# Changes to a minibinder against DNA polymerase III subunit chi

Target, DNA polymerase III subunit chi from Paracoccaceae: MGVLRFYHLTRAPVEQTLPKLLRRALDAGMRVQMRCSTAERAAWFDQKLWFGSDDPFLPHGVAGGEHDALQPILLDPEDRLHAGIDCLMCLEGAPVSPEDVAQLDRTFIFFDGHDADALAHARGQWKVLTGAGLGAEYWSEASGRWAMERSVPAADQRA

Starting binder, 63 residues: QSEVDKILEELERLAEKYRNRPKIKKAVKKLYGYVAEYGYGNYEAALLYFEKLKEAIPKQLRQ

Predicted complex (target, then binder):
Amino acid sequence: MGVLRFYHLTRAPVEQTLPKLLRRALDAGMRVQMRCSTAERAAWFDQKLWFGSDDPFLPHGVAGGEHDALQPILLDPEDRLHAGIDCLMCLEGAPVSPEDVAQLDRTFIFFDGHDADALAHARGQWKVLTGAGLGAEYWSEASGRWAMERSVPAADQRA
Amino acid sequence: QSEVDKILEELERLAEKYRNRPKIKKAVKKLYGYVAEYGYGNYEAALLYFEKLKEAIPKQLRQ
Repeated sequence: MGVLRFYHLTRAPVEQTLPKLLRRALDAGMRVQMRCSTAERAAWFDQKLWFGSDDPFLPHGVAGGEHDALQPILLDPEDRLHAGIDCLMCLEGAPVSPEDVAQLDRTFIFFDGHDADALAHARGQWKVLTGAGLGAEYWSEASGRWAMERSVPAADQRA
Repeated sequence: QSEVDKILEELERLAEKYRNRPKIKKAVKKLYGYVAEYGYGNYEAALLYFEKLKEAIPKQLRQ
């Protein structure tokens, strides 16, 4: 019974939000998969994790190498779920299935609040996932800091 | 001299090489901190991230 959370980004782009969440997940002993929309975007996020943050080093790598099992943060442009992942962070409209969410401790879906297509896509994801009976949380910075603005309990929790 | 000590020495050389490239120098120093703290307990990871950092630096800057 994991957490499904939608992050509505408005104040900063996702690459500025991710490092703190990644650090918290690693400090909790979790393995994280960052599901990217394309190989080019996976490479872009790889560069940002190397050079784009003041946070301490976040050990990471792009999936498909012989060292995937060593990566506590695994970037992947493919629609798959790697073995041993505790937390899935879905970026820029990458697909997420109900089966993915059901297997994981945490699933975070990030979407750009200034992009109408990203908003529409995220709303569709919310509808599909909650329609499958999953609970979900909606988070935003509307209050000036990240806070849960709305939630829907899992269908079996509502009965 | 351990293999991890050799990595730390190479990271010091990279930090000096890229002293005028603040983002790269910072990444090198962040990796130095990681290797110094964790690398003696996991040489495979230290070597992996050392090689990955070198590959992540844009080719035109690796002269």

All structures and binding outcomes here were computed, not measured.

## Around target Phe57 and Gln71

The first variant combined p.Tyr34Phe (helix 2) with p.Glu44Gln and p.Tyr49Phe (helix 3). Its predicted annotation, with the starting binder as reference: affinity-neutral. Both new rings kept their packing, including against target Phe57, suggesting that the hydroxyls mattered little. Binder position 49 lost its hydrogen bond to target Gln71, and position 44 now only grazed target Leu70.

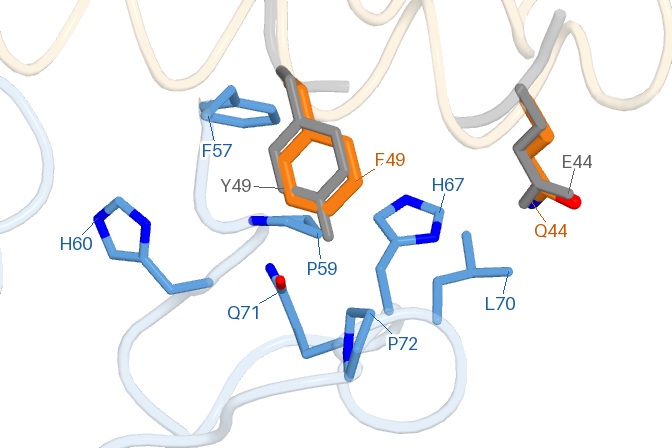
Binder p.Tyr49Phe and p.Glu44Gln near target Phe57, Leu70 and Gln71, with old side chains gray, new ones orange and target residues blue. Only one of the repeated predictions is pictured each time, with dashes for its possible hydrogen bonds; a bond that most other predictions lack is treated as absent in the text.

In the p.Tyr49Val variant, the predicted interaction was preserved. The shorter side chain kept target Phe57 but no longer reached Pro59, His60 or Gln71. New contacts from binder Leu48 and Gln60 may have compensated.

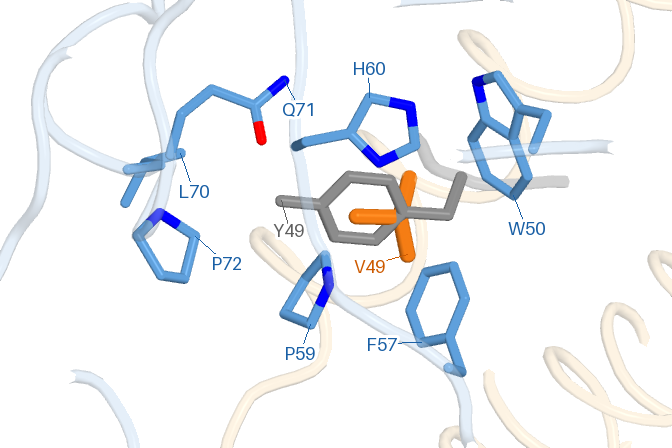
Binder p.Tyr49Val near target Phe57, Pro59 and Gln71.

## The Trp50 and Phe51 patch and its surroundings

With p.Ala27Pro, p.Leu53Gln and p.Ala56Tyr engineered in, the binder was predicted to be an essentially unchanged partner. Binder Pro27, in helix 2, still touched target Phe51. In helix 3, Gln53 gave up that ring but hydrogen-bonded to target Trp50, while Tyr56 exchanged a backbone hydrogen bond to target Gln47 for a bond to Asp46. Gains and losses apparently balanced.

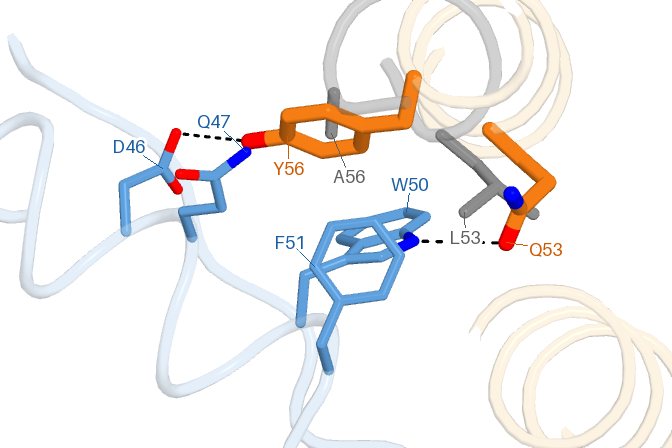
Binder p.Ala56Tyr and p.Leu53Gln near target Asp46, Trp50 and Phe51.

Per the model, p.Ile57Phe probably lowered affinity. Binder Ile57, in helix 3, had brushed target Phe51, whereas the new ring found no stable partner. Binder Ile24 also lost target Phe51, and Ala56 lost its bond to target Gln47, so the added bulk may have shifted the helices.

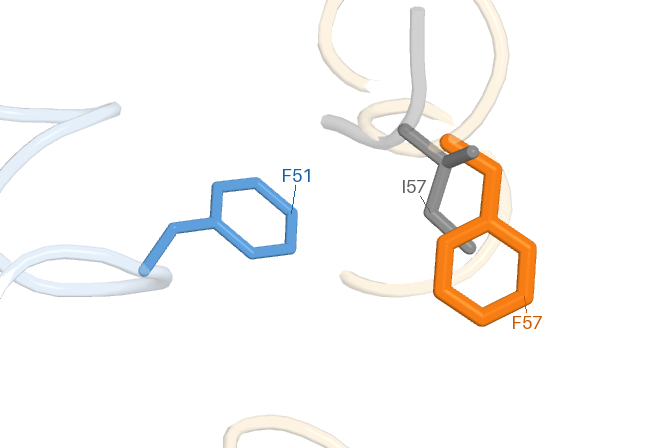
Binder p.Ile57Phe near target Phe51.

Predicted binding by the p.Lys23Ile, p.Tyr34Lys and p.Tyr49Ile variant trailed the reference by far. Binder Lys23 had only skimmed target Phe51, but both tyrosines had rested on target Phe57. Removing both rings may have stripped its cover, although the variant could not be placed reliably and no single change could be blamed.

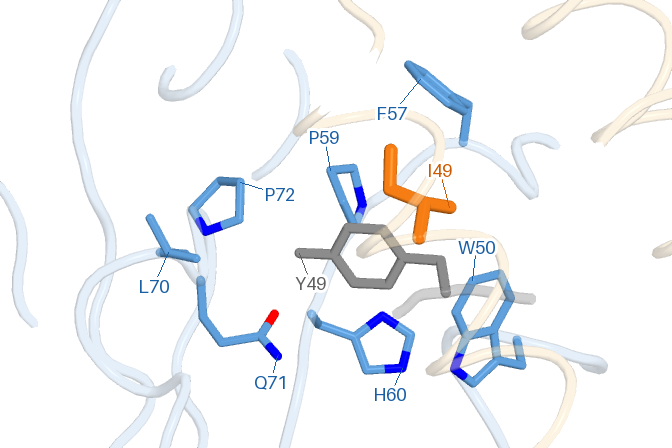
Binder p.Tyr49Ile near target Phe57, Pro59 and Gln71.

The modeled complex suggested that p.Lys52Leu, p.Leu53Tyr and p.Ala56Tyr together greatly loosened binding. All three helix 3 positions still lay against target Trp50, so the contacts did not explain the drop. Binder Tyr56 had been tolerated beside Gln53, leaving crowding by Tyr53 or the replacement of Lys52 as possible causes.

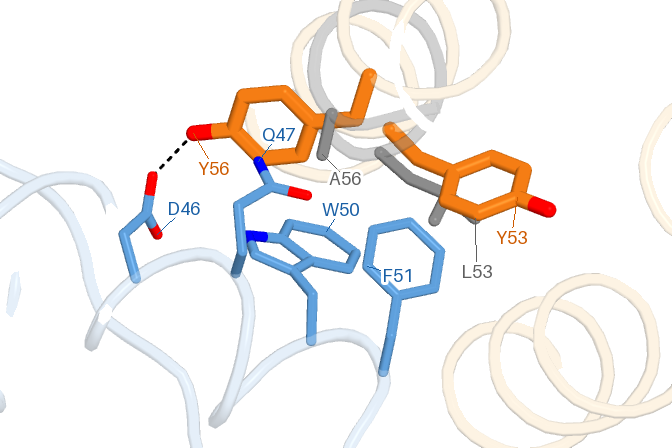
Binder p.Ala56Tyr and p.Leu53Tyr near target Trp50 and Phe51.

The predicted annotation for p.Leu31Val, p.Glu44Asp and p.Ala56Val was affinity-neutral. Binder Val31, in helix 2, kept target Phe57 and added Trp50, while Asp44 stayed against target Leu70. Binder Val56 retained target Trp50 and Phe51 but lost the Gln47 bond. These conservative changes seemed to preserve enough hydrophobic packing.

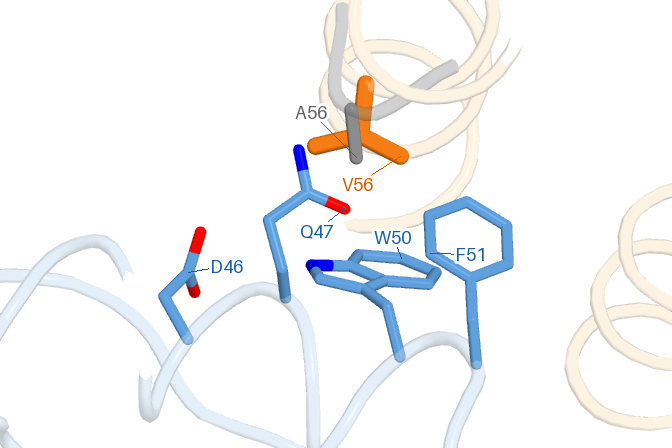
Binder p.Ala56Val near target Gln47, Trp50 and Phe51.

## Target His60 and neighboring surfaces

In the p.Lys52Gln variant, the predicted interaction was strengthened. Binder Lys52 had leaned on target Trp50, whereas glutamine hydrogen-bonded to the target's His60 backbone and to Gln71. An amide can both donate and accept hydrogen bonds, which probably suited this polar site. Binder Tyr49 switched its own bond from target Gln71 to the Leu70 backbone. This variant became the reference.

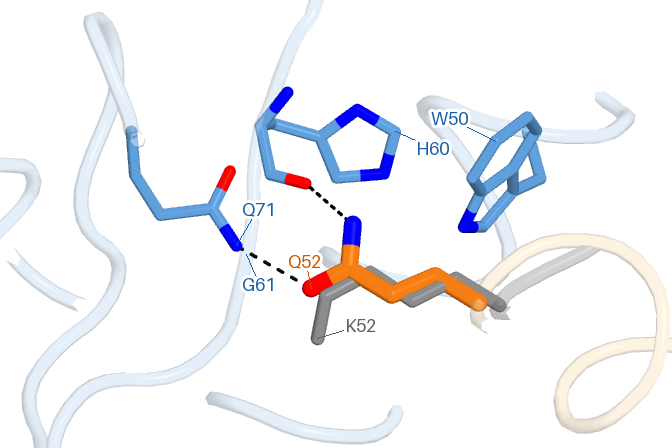
Binder p.Lys52Gln near target Trp50, His60 and Gln71.

With p.Tyr49Arg, p.Ala56Gly and p.Ile57Thr added, the binder was predicted to be a far looser partner. The original residues had faced hydrophobic surfaces: target Phe57 and Pro59 for position 49, Trp50 and Phe51 for 56 and, marginally, Phe51 for 57. No dependable arrangement emerged. Added charge, lost packing or glycine's weak helix preference could each have contributed.

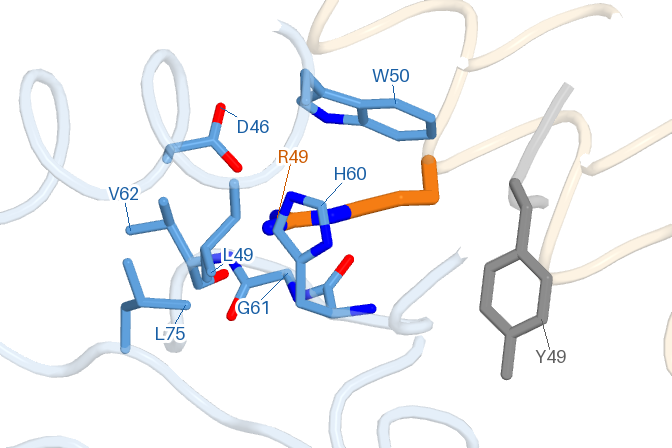
Binder p.Tyr49Arg, with the variant laid onto the earlier design's pose, near target Trp50, His60 and Gly61.

## Target Asp54, Trp50 and Gln47

Per the model, p.Lys26Ser probably did not alter affinity. Binder Lys26, in helix 2, had formed a salt bridge with target Asp54, and serine made no lasting contact. The bridge apparently contributed little, as is common where water competes for charged groups.

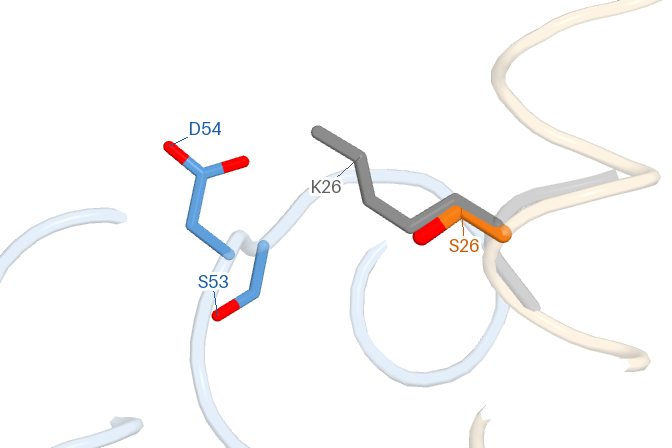
Binder p.Lys26Ser near target Ser53 and Asp54.

Predicted binding by the p.Ala56Leu variant resembled that of the reference. Like alanine, leucine sat against target Trp50 and Phe51, but the backbone bond to Gln47 disappeared. Binder Leu31 and Tyr49 gained target Trp50 while Ile24 lost target Phe51, so the extra bulk seemed merely to redistribute packing.

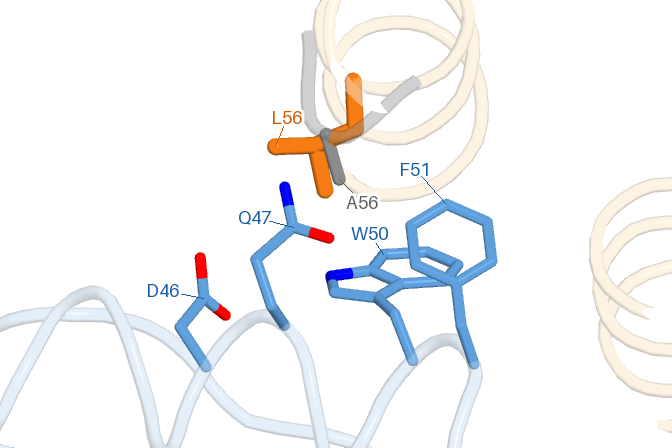
Binder p.Ala56Leu near target Gln47, Trp50 and Phe51.

The modeled complex suggested that p.Arg19Lys, p.Tyr49Phe and p.Arg62Ala together tightened binding. Binder Phe49 kept target Phe57 and Pro59 and traded the Leu70 backbone bond for contact with Pro72, a nonpolar setting suited to a plain ring. Binder Gln60 gained target Phe51 and a backbone bond to Gln47. Binder positions 19 (loop) and 62 (helix 3) made no steady contact before or after. Credit remained uncertain, especially as Phe49 had appeared in an earlier neutral variant. All three changes joined Gln52 in the reference.

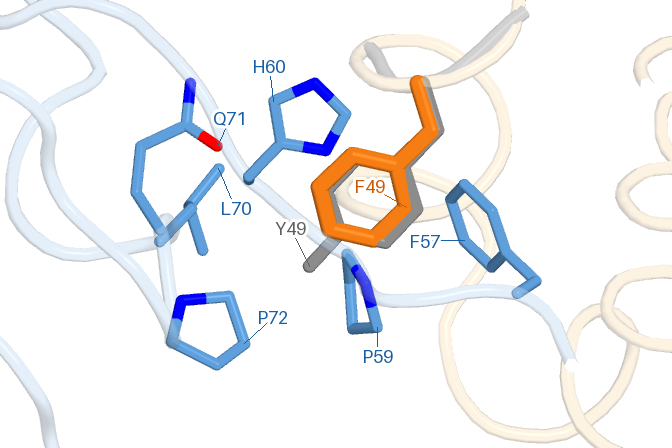
Binder p.Tyr49Phe near target Phe57, Pro59 and Pro72.

The predicted annotation for p.Gln60Glu was affinity-neutral. Like glutamine, this similarly shaped helix 3 residue lay on target Phe51 and hydrogen-bonded to Gln47, though no longer through a backbone bond. The added charge seemed tolerated.

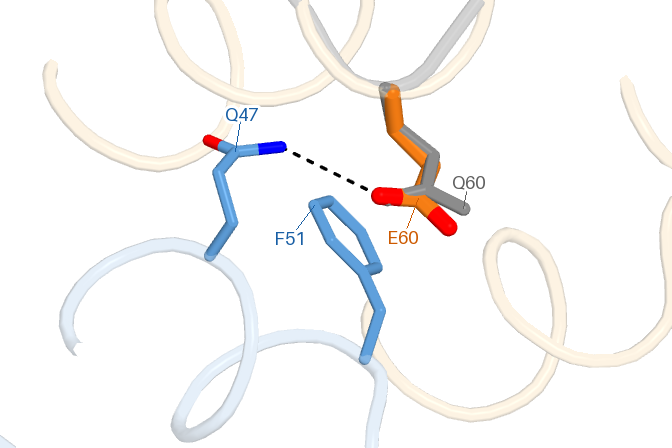
Binder p.Gln60Glu near target Gln47 and Phe51.

## The target loop from Ser53 to Phe57

In the p.Lys30Tyr variant, the predicted interaction was preserved. Binder Lys30, in helix 2, had touched target Phe57 and hydrogen-bonded to the Ser53 and Asp55 backbones. Tyrosine instead bonded to the target's Asp54 backbone and spread over Asp55, Pro56 and Phe57, apparently an even exchange.

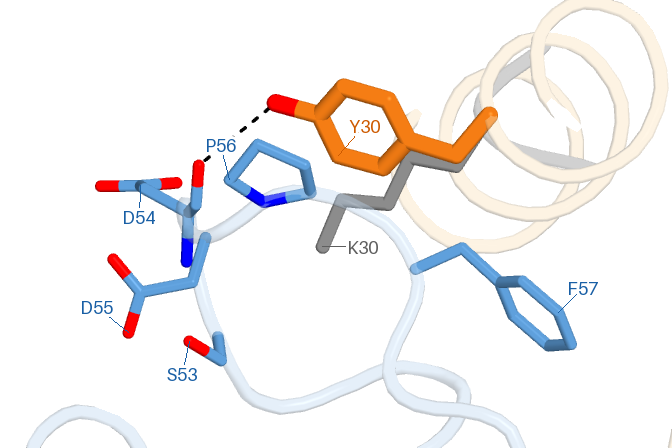
Binder p.Lys30Tyr near target Asp54, Asp55, Pro56 and Phe57.

With p.Lys30Tyr, p.Tyr34Arg and p.Phe49Met combined, the binder was predicted to be a far looser partner. All three original residues had contacted target Phe57, and the variant's placement was too uncertain to read. Since binder Tyr30 alone had been tolerated, losing the rings at 34 and 49 was the likelier cause.

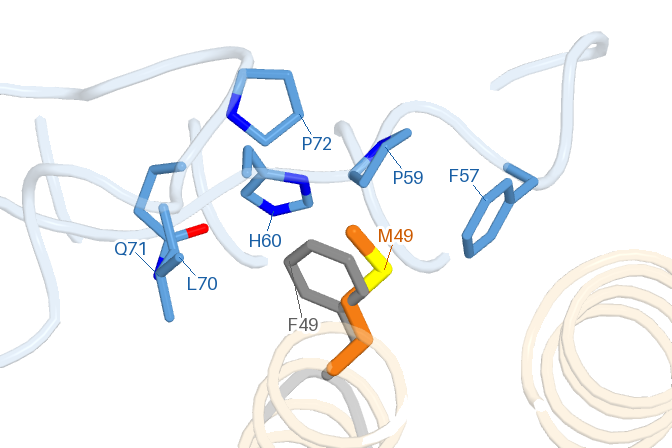
Binder p.Phe49Met near target Phe57, Pro59 and Pro72.

Per the model, p.Ile24Met, p.Lys30Arg and p.Tyr34Pro together probably lowered affinity sharply. Binder Met24 kept target Phe51, while Arg30 kept the backbone bonds but moved from target Phe57 to Asp54. Binder Pro34 still touched target Phe57, but proline lacks both an aromatic ring and a backbone NH and may have distorted helix 2. Its effect was not isolated.

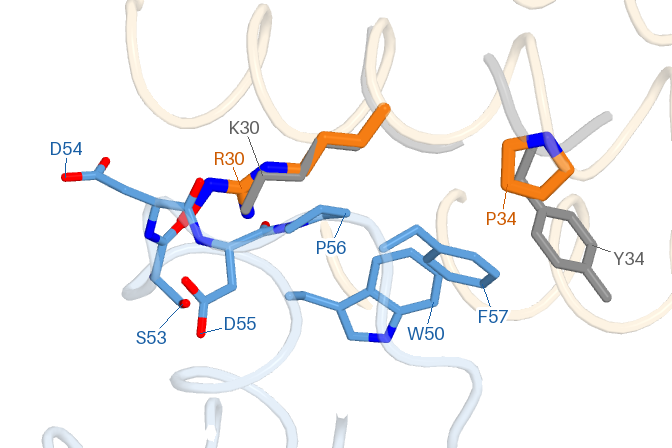
Binder p.Lys30Arg and p.Tyr34Pro near target Ser53, Asp54, Asp55 and Phe57.

## What the target wants from a binder

The best design carried p.Arg19Lys, p.Tyr49Phe, p.Lys52Gln and p.Arg62Ala. It had a confidently modeled interface and was predicted to bind far better than the start.

Final binder: QSEVDKILEELERLAEKYKNRPKIKKAVKKLYGYVAEYGYGNYEAALLFFEQLKEAIPKQLAQ

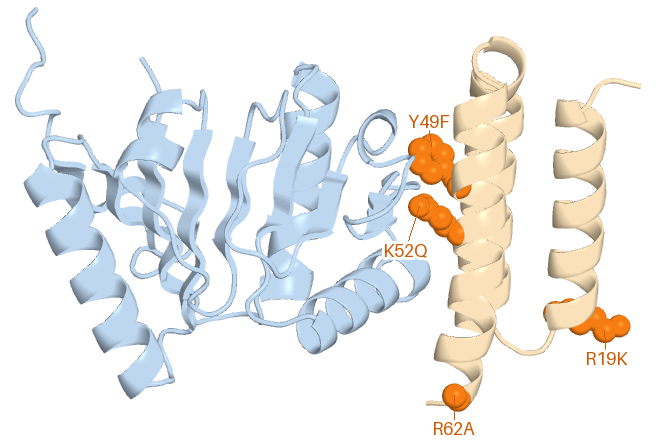
The final complex, with the target pale blue, the binder pale orange and side chains that differ from the start as orange spheres.

The predictions favored hydrophobic cover for the target's aromatic residues. Binder Leu31, Tyr34 and Phe49 covered target Phe57, while binder Ile24, Ala27, Leu53, Ala56 and Ile57 met the Trp50 and Phe51 patch. Binder Glu44 and Leu48 rested on target Leu70.

Among polar contacts, the predictions most clearly favored glutamine at binder position 52, bonding to target His60 and Gln71. Binder position 30 accepted lysine or tyrosine against the target loop, and position 60 accepted glutamine or glutamate beside target Gln47. The salt bridge from binder Lys26 appeared dispensable, and enlarging position 56 brought no gain.

The predictions disfavored phenylalanine at binder position 57 and the combination of Leu52, Tyr53 and Tyr56. They also favored keeping an aromatic ring at 34 and avoiding a charge at 49, although the evidence for both came only from combined changes.